# Refining a minibinder against an isochorismatase-like protein

The target is an isochorismatase-like domain-containing protein from Pseudomonas fluorescens.

Target sequence: MHQALPIIDIQPSFTPPQWLIDGTRTLIGTLPSAATVERHDESKTPFQKQLGWHPAPDDDSLIQADRIFIKHGYAPSPQTIEFLQSLKVERVLVCGLQTDTCCLAAGFALFGRREQRQPYPHCAAH

Starting binder: RDIAEVEIVFAFRGEDIAVYARITREDGRLVVRLAVRDKRKRDEVLDRARSRLEFMRDEFDDENIDSVRFEFVDL

A model of the two together, with the target as the first chain:
Amino acid sequence: MHQALPIIDIQPSFTPPQWLIDGTRTLIGTLPSAATVERHDESKTPFQKQLGWHPAPDDDSLIQADRIFIKHGYAPSPQTIEFLQSLKVERVLVCGLQTDTCCLAAGFALFGRREQRQPYPHCAAH
Amino acid sequence: RDIAEVEIVFAFRGEDIAVYARITREDGRLVVRLAVRDKRKRDEVLDRARSRLEFMRDEFDDENIDSVRFEFVDL
């Protein structure tokens, strides 16, 4: 089974614990990977208004993934999702921060991207 | 090719709380199965996840957000 590794906002502003940084780095090179970096723009994503905090506008990834995508939002950018979908994998392992915002948003975006509103064939999903 | 399963290893900013999740699509809805190492934190993690869905609603289809089901599992 082929997997992909999206890495969500493991960057200095989010103060990631060392076990998350180290664990993610051991996976680099074993799976195709994309890291997101949130660079703050309050006009696009109101982190300060909603969370009372925001990352830096010029932050960087602590993880050297195959691709790095800047984002301004809870969910990964459409370009990030398009890249991950192009890998044609059935399973995705997300590592990142924060559980209740950007990581869940990444998980939902990978399922909830509905560009096709066509009738669906019957599926025998397992 | 649709993604069938997402596994997630999380941390909270500034906190050392590990949350594991598995997301699958079942019967047309997303099911999020959460494992929280400290079971005393389960309600807090769930409440935070549900309240944060509203911040993300503009970024997703409403039917996917409205139909999400959360379940707890043991690791």
């Amino acid at each position: 089974m082929h997997q992909a590794l999206p890495i969500i906002d493991i960057q200095p502003s989010f103060t990631p614990p060392q076990w998350l940084i180290d664990g993610t780095r051991t996976l680099i090179g074993t799976l195709p990977s994309a890291a997101t970096v949130e660079r703050h723009d309050e006009s696009k994503t109101p982190f300060q208004k909603q969370l009372g905090w925001h990352p830096a506008p010029d932050d960087d990834s602590l993880i050297q993934a195959d691709r790095i995508f800047i984002k301004h939002g809870y969910a990964p950018s459409p370009q990030t999702i398009e890249f991950l979908q192009s890998l044609k994998v059935e399973r995705v392992l997300v590592c990142g921060l924060q559980t209740d915002t950007c990581c869940l948003a990444a998980g939902f975006a990978l399922f909830g991207r509905r560009e096709q509103r066509q009738p669906y064939p019957h599926c025998a999903a397992h | 090719r649709d993604i069938a399963e997402v596994e997630i290893v999380f941390a909270f900013r500034g906190e050392d709380i590990a949350v594991y999740a598995r997301i699958t699509r079942e019967d047309g809805r997303l099911v999020v199965r959460l494992a929280v190492r400290d079971k005393r934190k389960r309600d807090e993690v769930l409440d935070r996840a549900r309240s944060r869905l509203e911040f993300m609603r503009d970024e997703f289809d409403d039917e996917n957000i409205d139909s999400v089901r959360f379940e707890f599992v043991d690791l």

None of these binders has been made or tested, so every structure and outcome is a computed prediction.

## Step 1: E5G, V9I

Problem: What happens when the binder's first strand receives E5G and V9I?

Solution: The modelled interface improves, and this becomes the working design. I9 keeps its backbone hydrogen bonds to target V94 and G96 and reaches target L93. That added nonpolar contact may outweigh losing E5's salt bridge to target R91, though the effects are not separated.

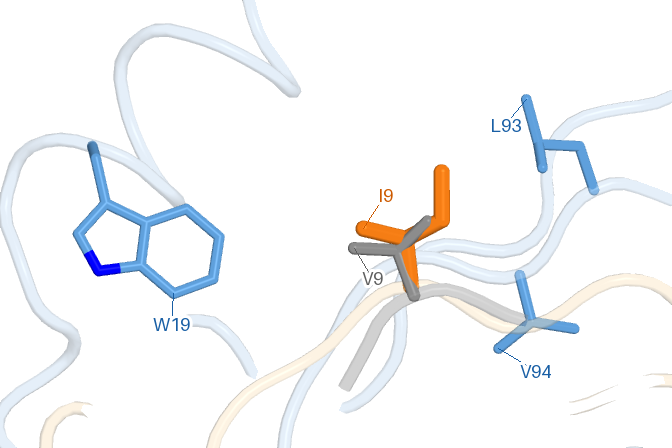
V9I near target W19, L93 and V94, with the old side chain gray, the new one orange and target residues blue. Dashes in these pictures mark polar contacts in a single prediction; the text goes by what most predictions agree on, which may be fewer bonds.

## Step 2: E7A, R52K

Problem: How does E7A in the first strand fare with R52K in the helix?

Solution: The score is about level, and neither is kept. A7 retains the backbone bonds to target V92 and V94, while K52, still long and positive, rests against target L51, D100 and T101 as arginine does.

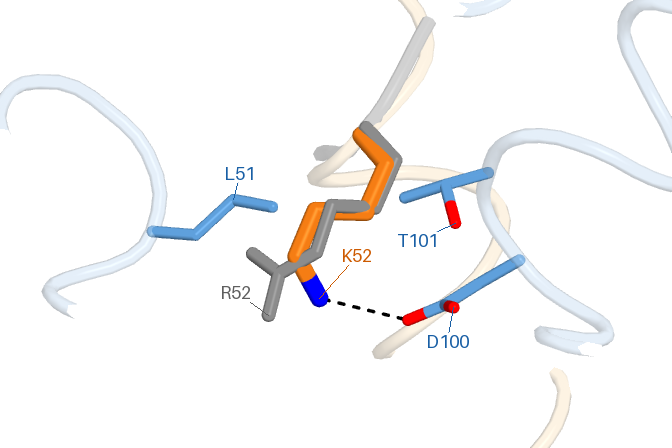
R52K beside target L51, D100 and T101.

## Step 3: I3S, G14S, F55Q, E59D

Problem: What follows from loop substitutions I3S and G14S plus helix substitutions F55Q and E59D?

Solution: A large predicted loss rules them out. The binder cannot be placed reliably, so its new contacts are unknown. Polar replacements may forfeit I3's contact with target V92 and L110, and F55's with target L51 and Y74.

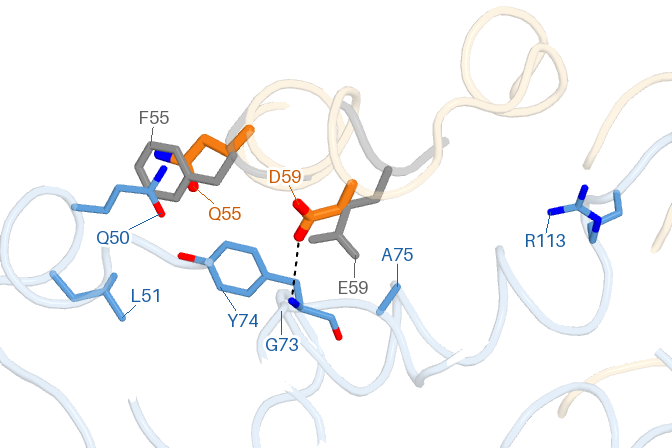
E59D and F55Q with target Q50, L51, G73, Y74, A75 and R113.

## Step 4: D61G

Problem: What does D61G do in the loop after the binder's helix?

Solution: It is predicted to destabilize the complex and is dropped. D61 only grazes target R113 and R114, yet with glycine there, binder M56 and E59 lose contact with target Y74. A more flexible loop may unsettle the neighboring helix.

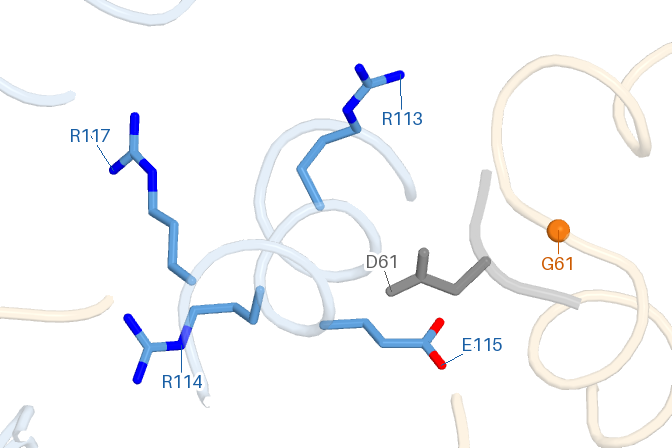
D61G near target R113, R114, E115 and R117.

## Step 5: N64R

Problem: How does the same loop respond to N64R?

Solution: The variant is superior by the score and becomes the working design. Asparagine merely brushes target G112, whereas arginine hydrogen-bonds to the backbone of target F108, F111 and G112. Its reach and multiple donors probably suit the carbonyls exposed where this target helix ends.

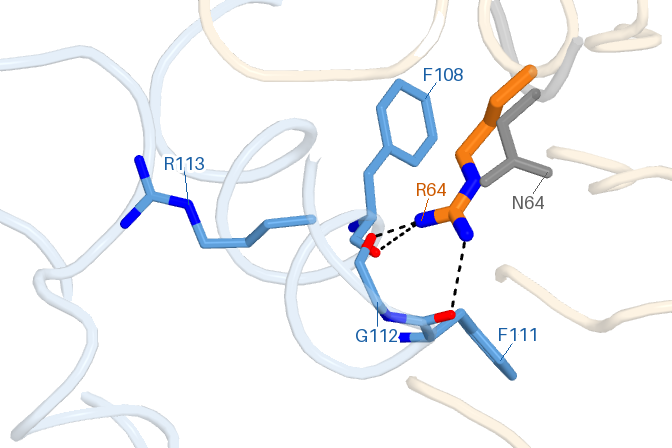
N64R with target F108, F111, G112 and R113.

## Step 6: E7N, A18P

Problem: What results from strand substitution E7N with loop substitution A18P?

Solution: The design is less likely to bind, by the model, and is set aside. N7 loses contact with target L93. P18 meets target W19 but gives up a backbone hydrogen bond to target T99, perhaps because proline constrains the loop and lacks an amide hydrogen.

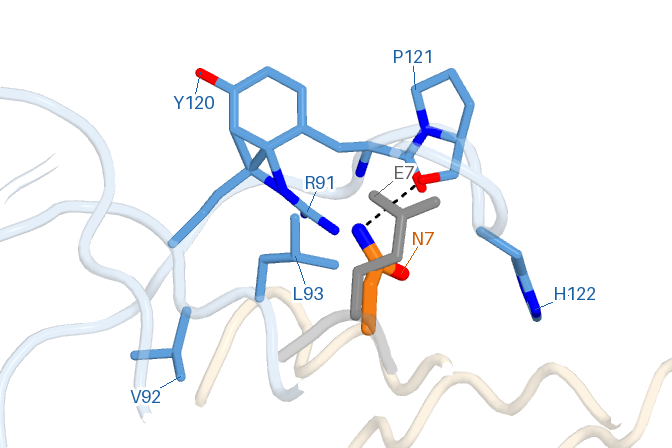
E7N among target R91, V92, L93, Y120, P121 and H122.

## Step 7: E7Q, G14Q, D61R, R64Y

Problem: How does E7Q combine with loop substitutions G14Q, D61R and R64Y?

Solution: The modelled interface deteriorates sharply, and nothing is kept. Q7 hydrogen-bonds to target R91, but R61 finds no lasting partner, and Y64 leans on target R113 without arginine's bonds to the target backbone. Step 5 suggests that losing those bonds contributes.

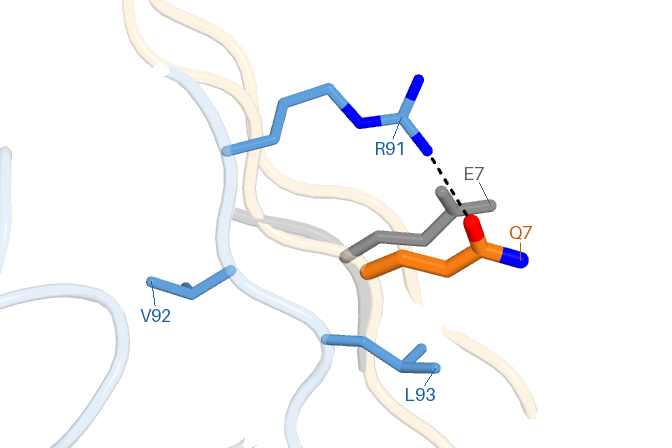
E7Q beside target R91, V92 and L93.

## Step 8: A4K, F55W

Problem: What is the effect of A4K near the binder's N-terminus and F55W in its helix?

Solution: The pair is inferior by the score and is discarded. K4 preserves the backbone bond to target E90. The larger W55 adds target T101 to its contacts, but binder R52 loses target L51, possibly through crowding.

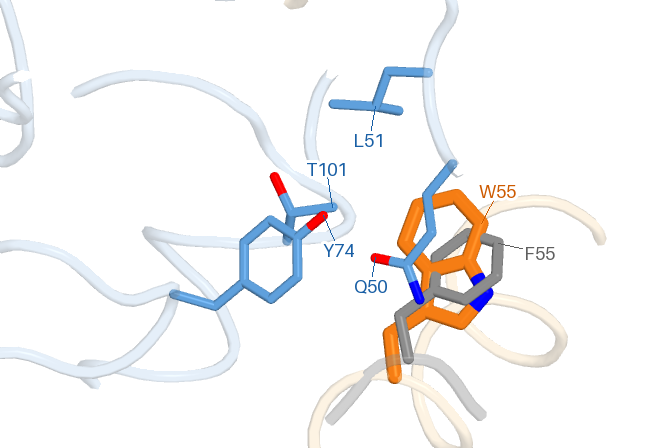
F55W with target Q50, L51, Y74 and T101.

## Step 9: A18V, L30F

Problem: What comes of A18V in a loop and L30F in the third strand?

Solution: Together they are predicted to stabilize the complex, and both carry forward. V18 exchanges a backbone bond to target T99 for close contact with it. F30 lies against target F108 and F111, as leucine does, and its ring may fit this aromatic patch more fully.

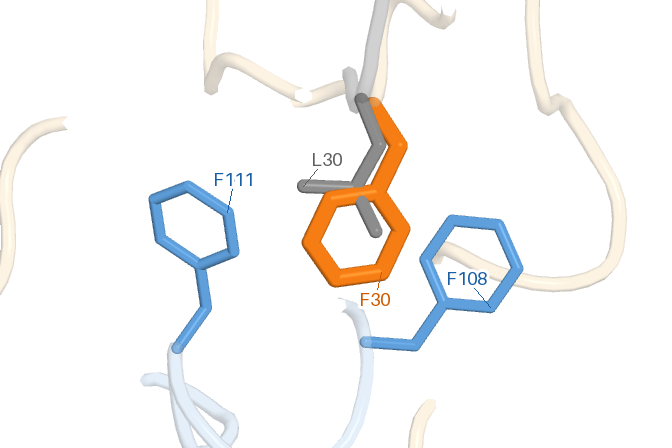
L30F against target F108 and F111.

## Step 10: I23D, F60L

Problem: How do I23D in the second strand and F60L in the helix fare?

Solution: The variant is far less likely to bind, by the model, and is dropped. I23 covers target L104, G107, F108 and F111, all of which aspartate abandons, while L60 loses target A75 and A109. Both a charge and a smaller side chain plausibly suit this nonpolar surface poorly.

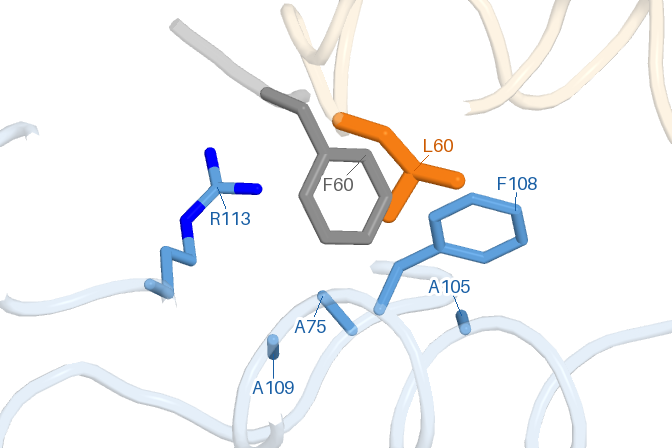
F60L near target A75, A105, F108, A109 and R113.

## Step 11: F12K, R52V

Problem: What happens with F12K in a loop and R52V in the helix?

Solution: The predicted loss is large, so the working design stands. K12 keeps phenylalanine's neighbors, target P17, W19 and L97, placing a charge in nonpolar surroundings. The short V52 no longer reaches target L51, and binder F55 loses target Q50 and L51. Either substitution could be responsible.

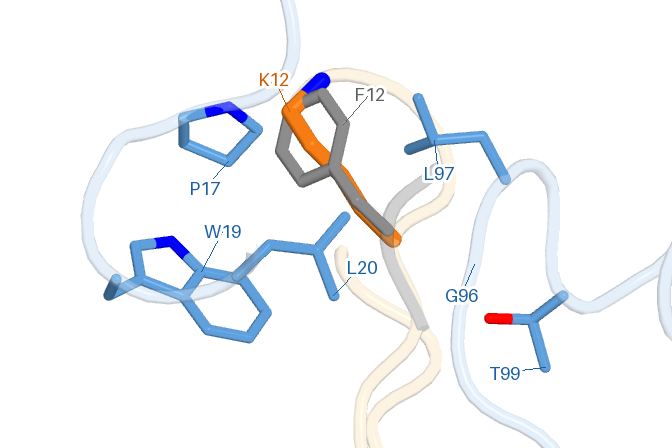
F12K among target P17, W19, L20, G96, L97 and T99.

## Step 12: I8V, R13W, L53W

Problem: What do I8V in the first strand, R13W in a loop and L53W in the helix produce?

Solution: The modelled interface deteriorates, and none is retained. V8 falls short of target L104, W13 cannot form arginine's salt bridge with target D100, and W53 touches target F108 just as leucine does. The two lost interactions are plausible causes.

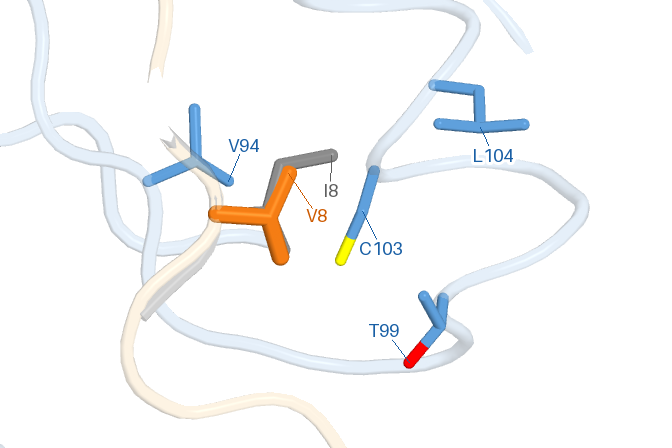
I8V with target V94, T99, C103 and L104.

## Step 13: E7Y, A11L, L53V, D62Q

Problem: How do strand substitution E7Y and helix substitution L53V fare with A11L and D62Q in loops?

Solution: The set is far inferior by the score and is rejected. Y7 loses the salt bridge that E7 now makes with target R91. L11 moves from target T99 to G23, T24 and L27, V53 scarcely reaches target F108, and Q62 leaves target R113. No single cause can be picked out.

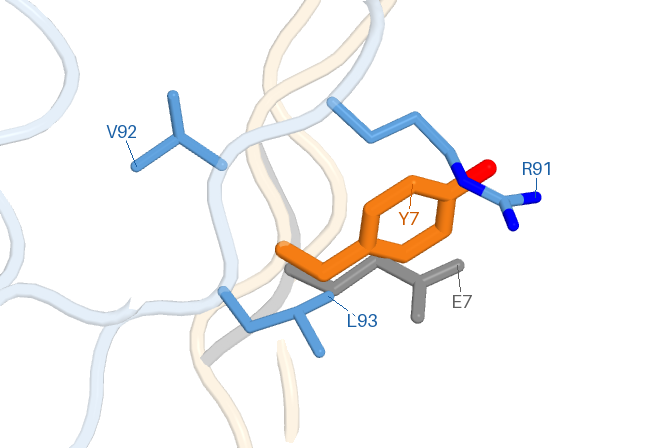
E7Y beside target R91, V92 and L93.

## Step 14: A4V, F10T

Problem: What follows from A4V just before the first strand and F10T at its end?

Solution: Predicted binding is essentially unchanged, and the working design stays. V4 keeps the backbone bond to target E90. Position 10 leaves target G23, L27 and C95 for G96, T99 and C103, where a hydrogen bond to target T99 may offset the missing ring.

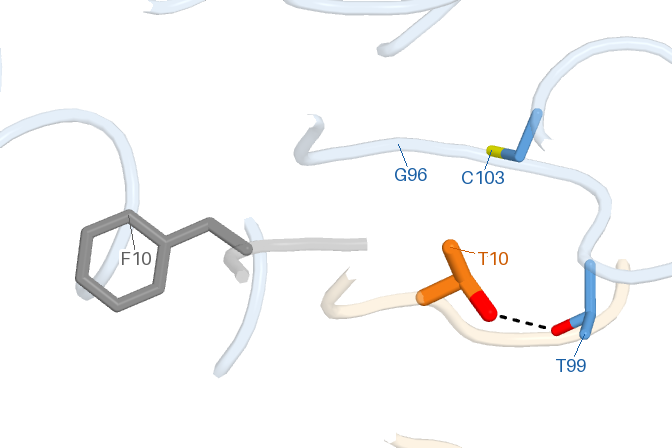
F10T near target G96, T99 and C103, with the old binder overlaid on the new pose.

## Step 15: E7N, F10S, R25F

Problem: What is the effect of E7N and F10S in the first strand with R25F in the second?

Solution: They bring a predicted gain and enter the working design. S10 hydrogen-bonds to target T99, F25 sets a ring against target F111, and N7 keeps its backbone pairing but loses the salt bridge to target R91. The aromatic contact may help, although no substitution is tested alone.

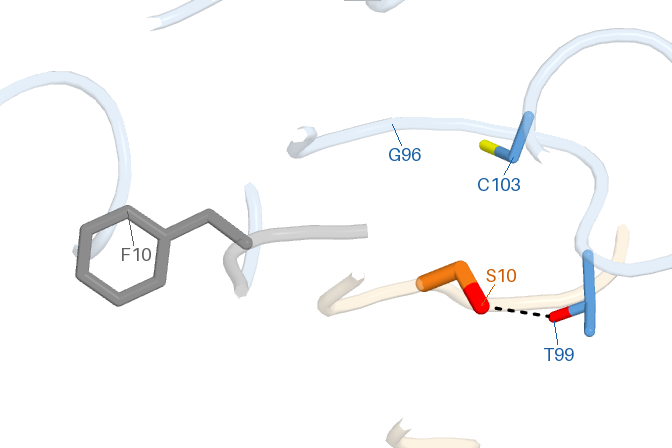
F10S near target G96, T99 and C103, with the old binder overlaid on the new pose.

## Step 16: A4K, G5E, A49I, I65L

Problem: How do loop substitutions A4K and I65L combine with G5E in the first strand and A49I in the helix?

Solution: The design is more likely to bind, by the model, and all four are kept. I49 settles against target D100 and L104, which alanine hardly reaches, and the restored E5 contacts target R91. K4 and L65 keep their respective target partners, E90 and F108, so positions 5 and 49 seem the likelier contributors.

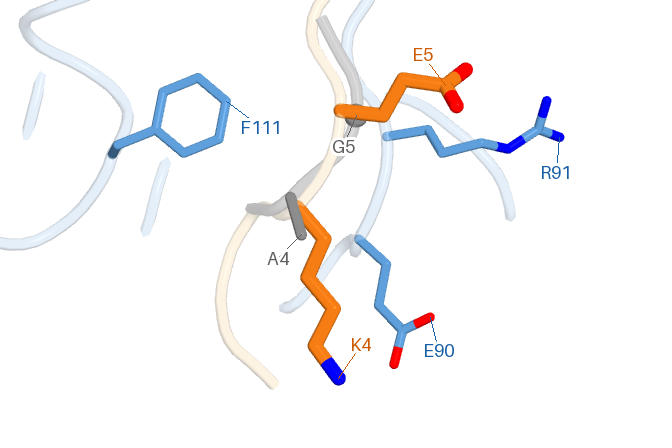
G5E and A4K with target E90, R91 and F111.

## The final design

Step 16 gives the best design overall, far superior to the start by the score. It carries A4K, E7N, V9I, F10S, A18V, R25F, L30F, A49I, N64R and I65L, and its interface is predicted with confidence.

Final binder: RDIKEVNIISAFRGEDIVVYARITFEDGRFVVRLAVRDKRKRDEVLDRIRSRLEFMRDEFDDERLDSVRFEFVDL

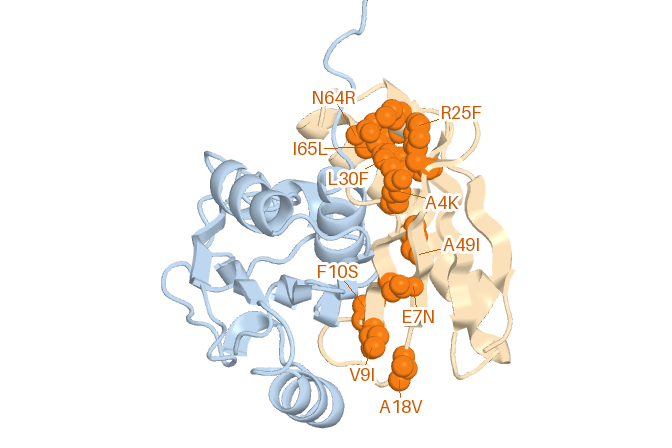
The whole final complex, with the target pale blue, the binder pale orange and side chains that differ from the start as orange spheres.

## What this target wants

The predictions favor a binder segment, positions 4 to 11, whose backbone pairs with target E90, V92, V94 and G96. Isoleucine suits binder positions 8 and 9, and a small hydroxyl side chain at 10 can bond to target T99. Preferences at 4 and 7 remain unclear, since A4K and E7N each accompany both a gain and a loss.

They also favor hydrophobic cover for the target helix bearing L104, F108 and F111, supplied by binder I23, F25, F30, I49, L53 and F60. Arginine at binder position 64 bonds to the end of that helix and is the only gain shown in isolation. Nearby, the long, positive binder R52 pairs with target D100, while binder F55, M56 and E59 engage target Y74.

The predictions argue against glycine at binder position 61. With less certainty, because these substitutions come in groups, they disfavor charge at 12 or 23, polar residues at 3 or 55, proline at 18, tryptophan at 13 or 55, valine at 52 or 53, smaller side chains at 8 or 60, and tyrosine at 64.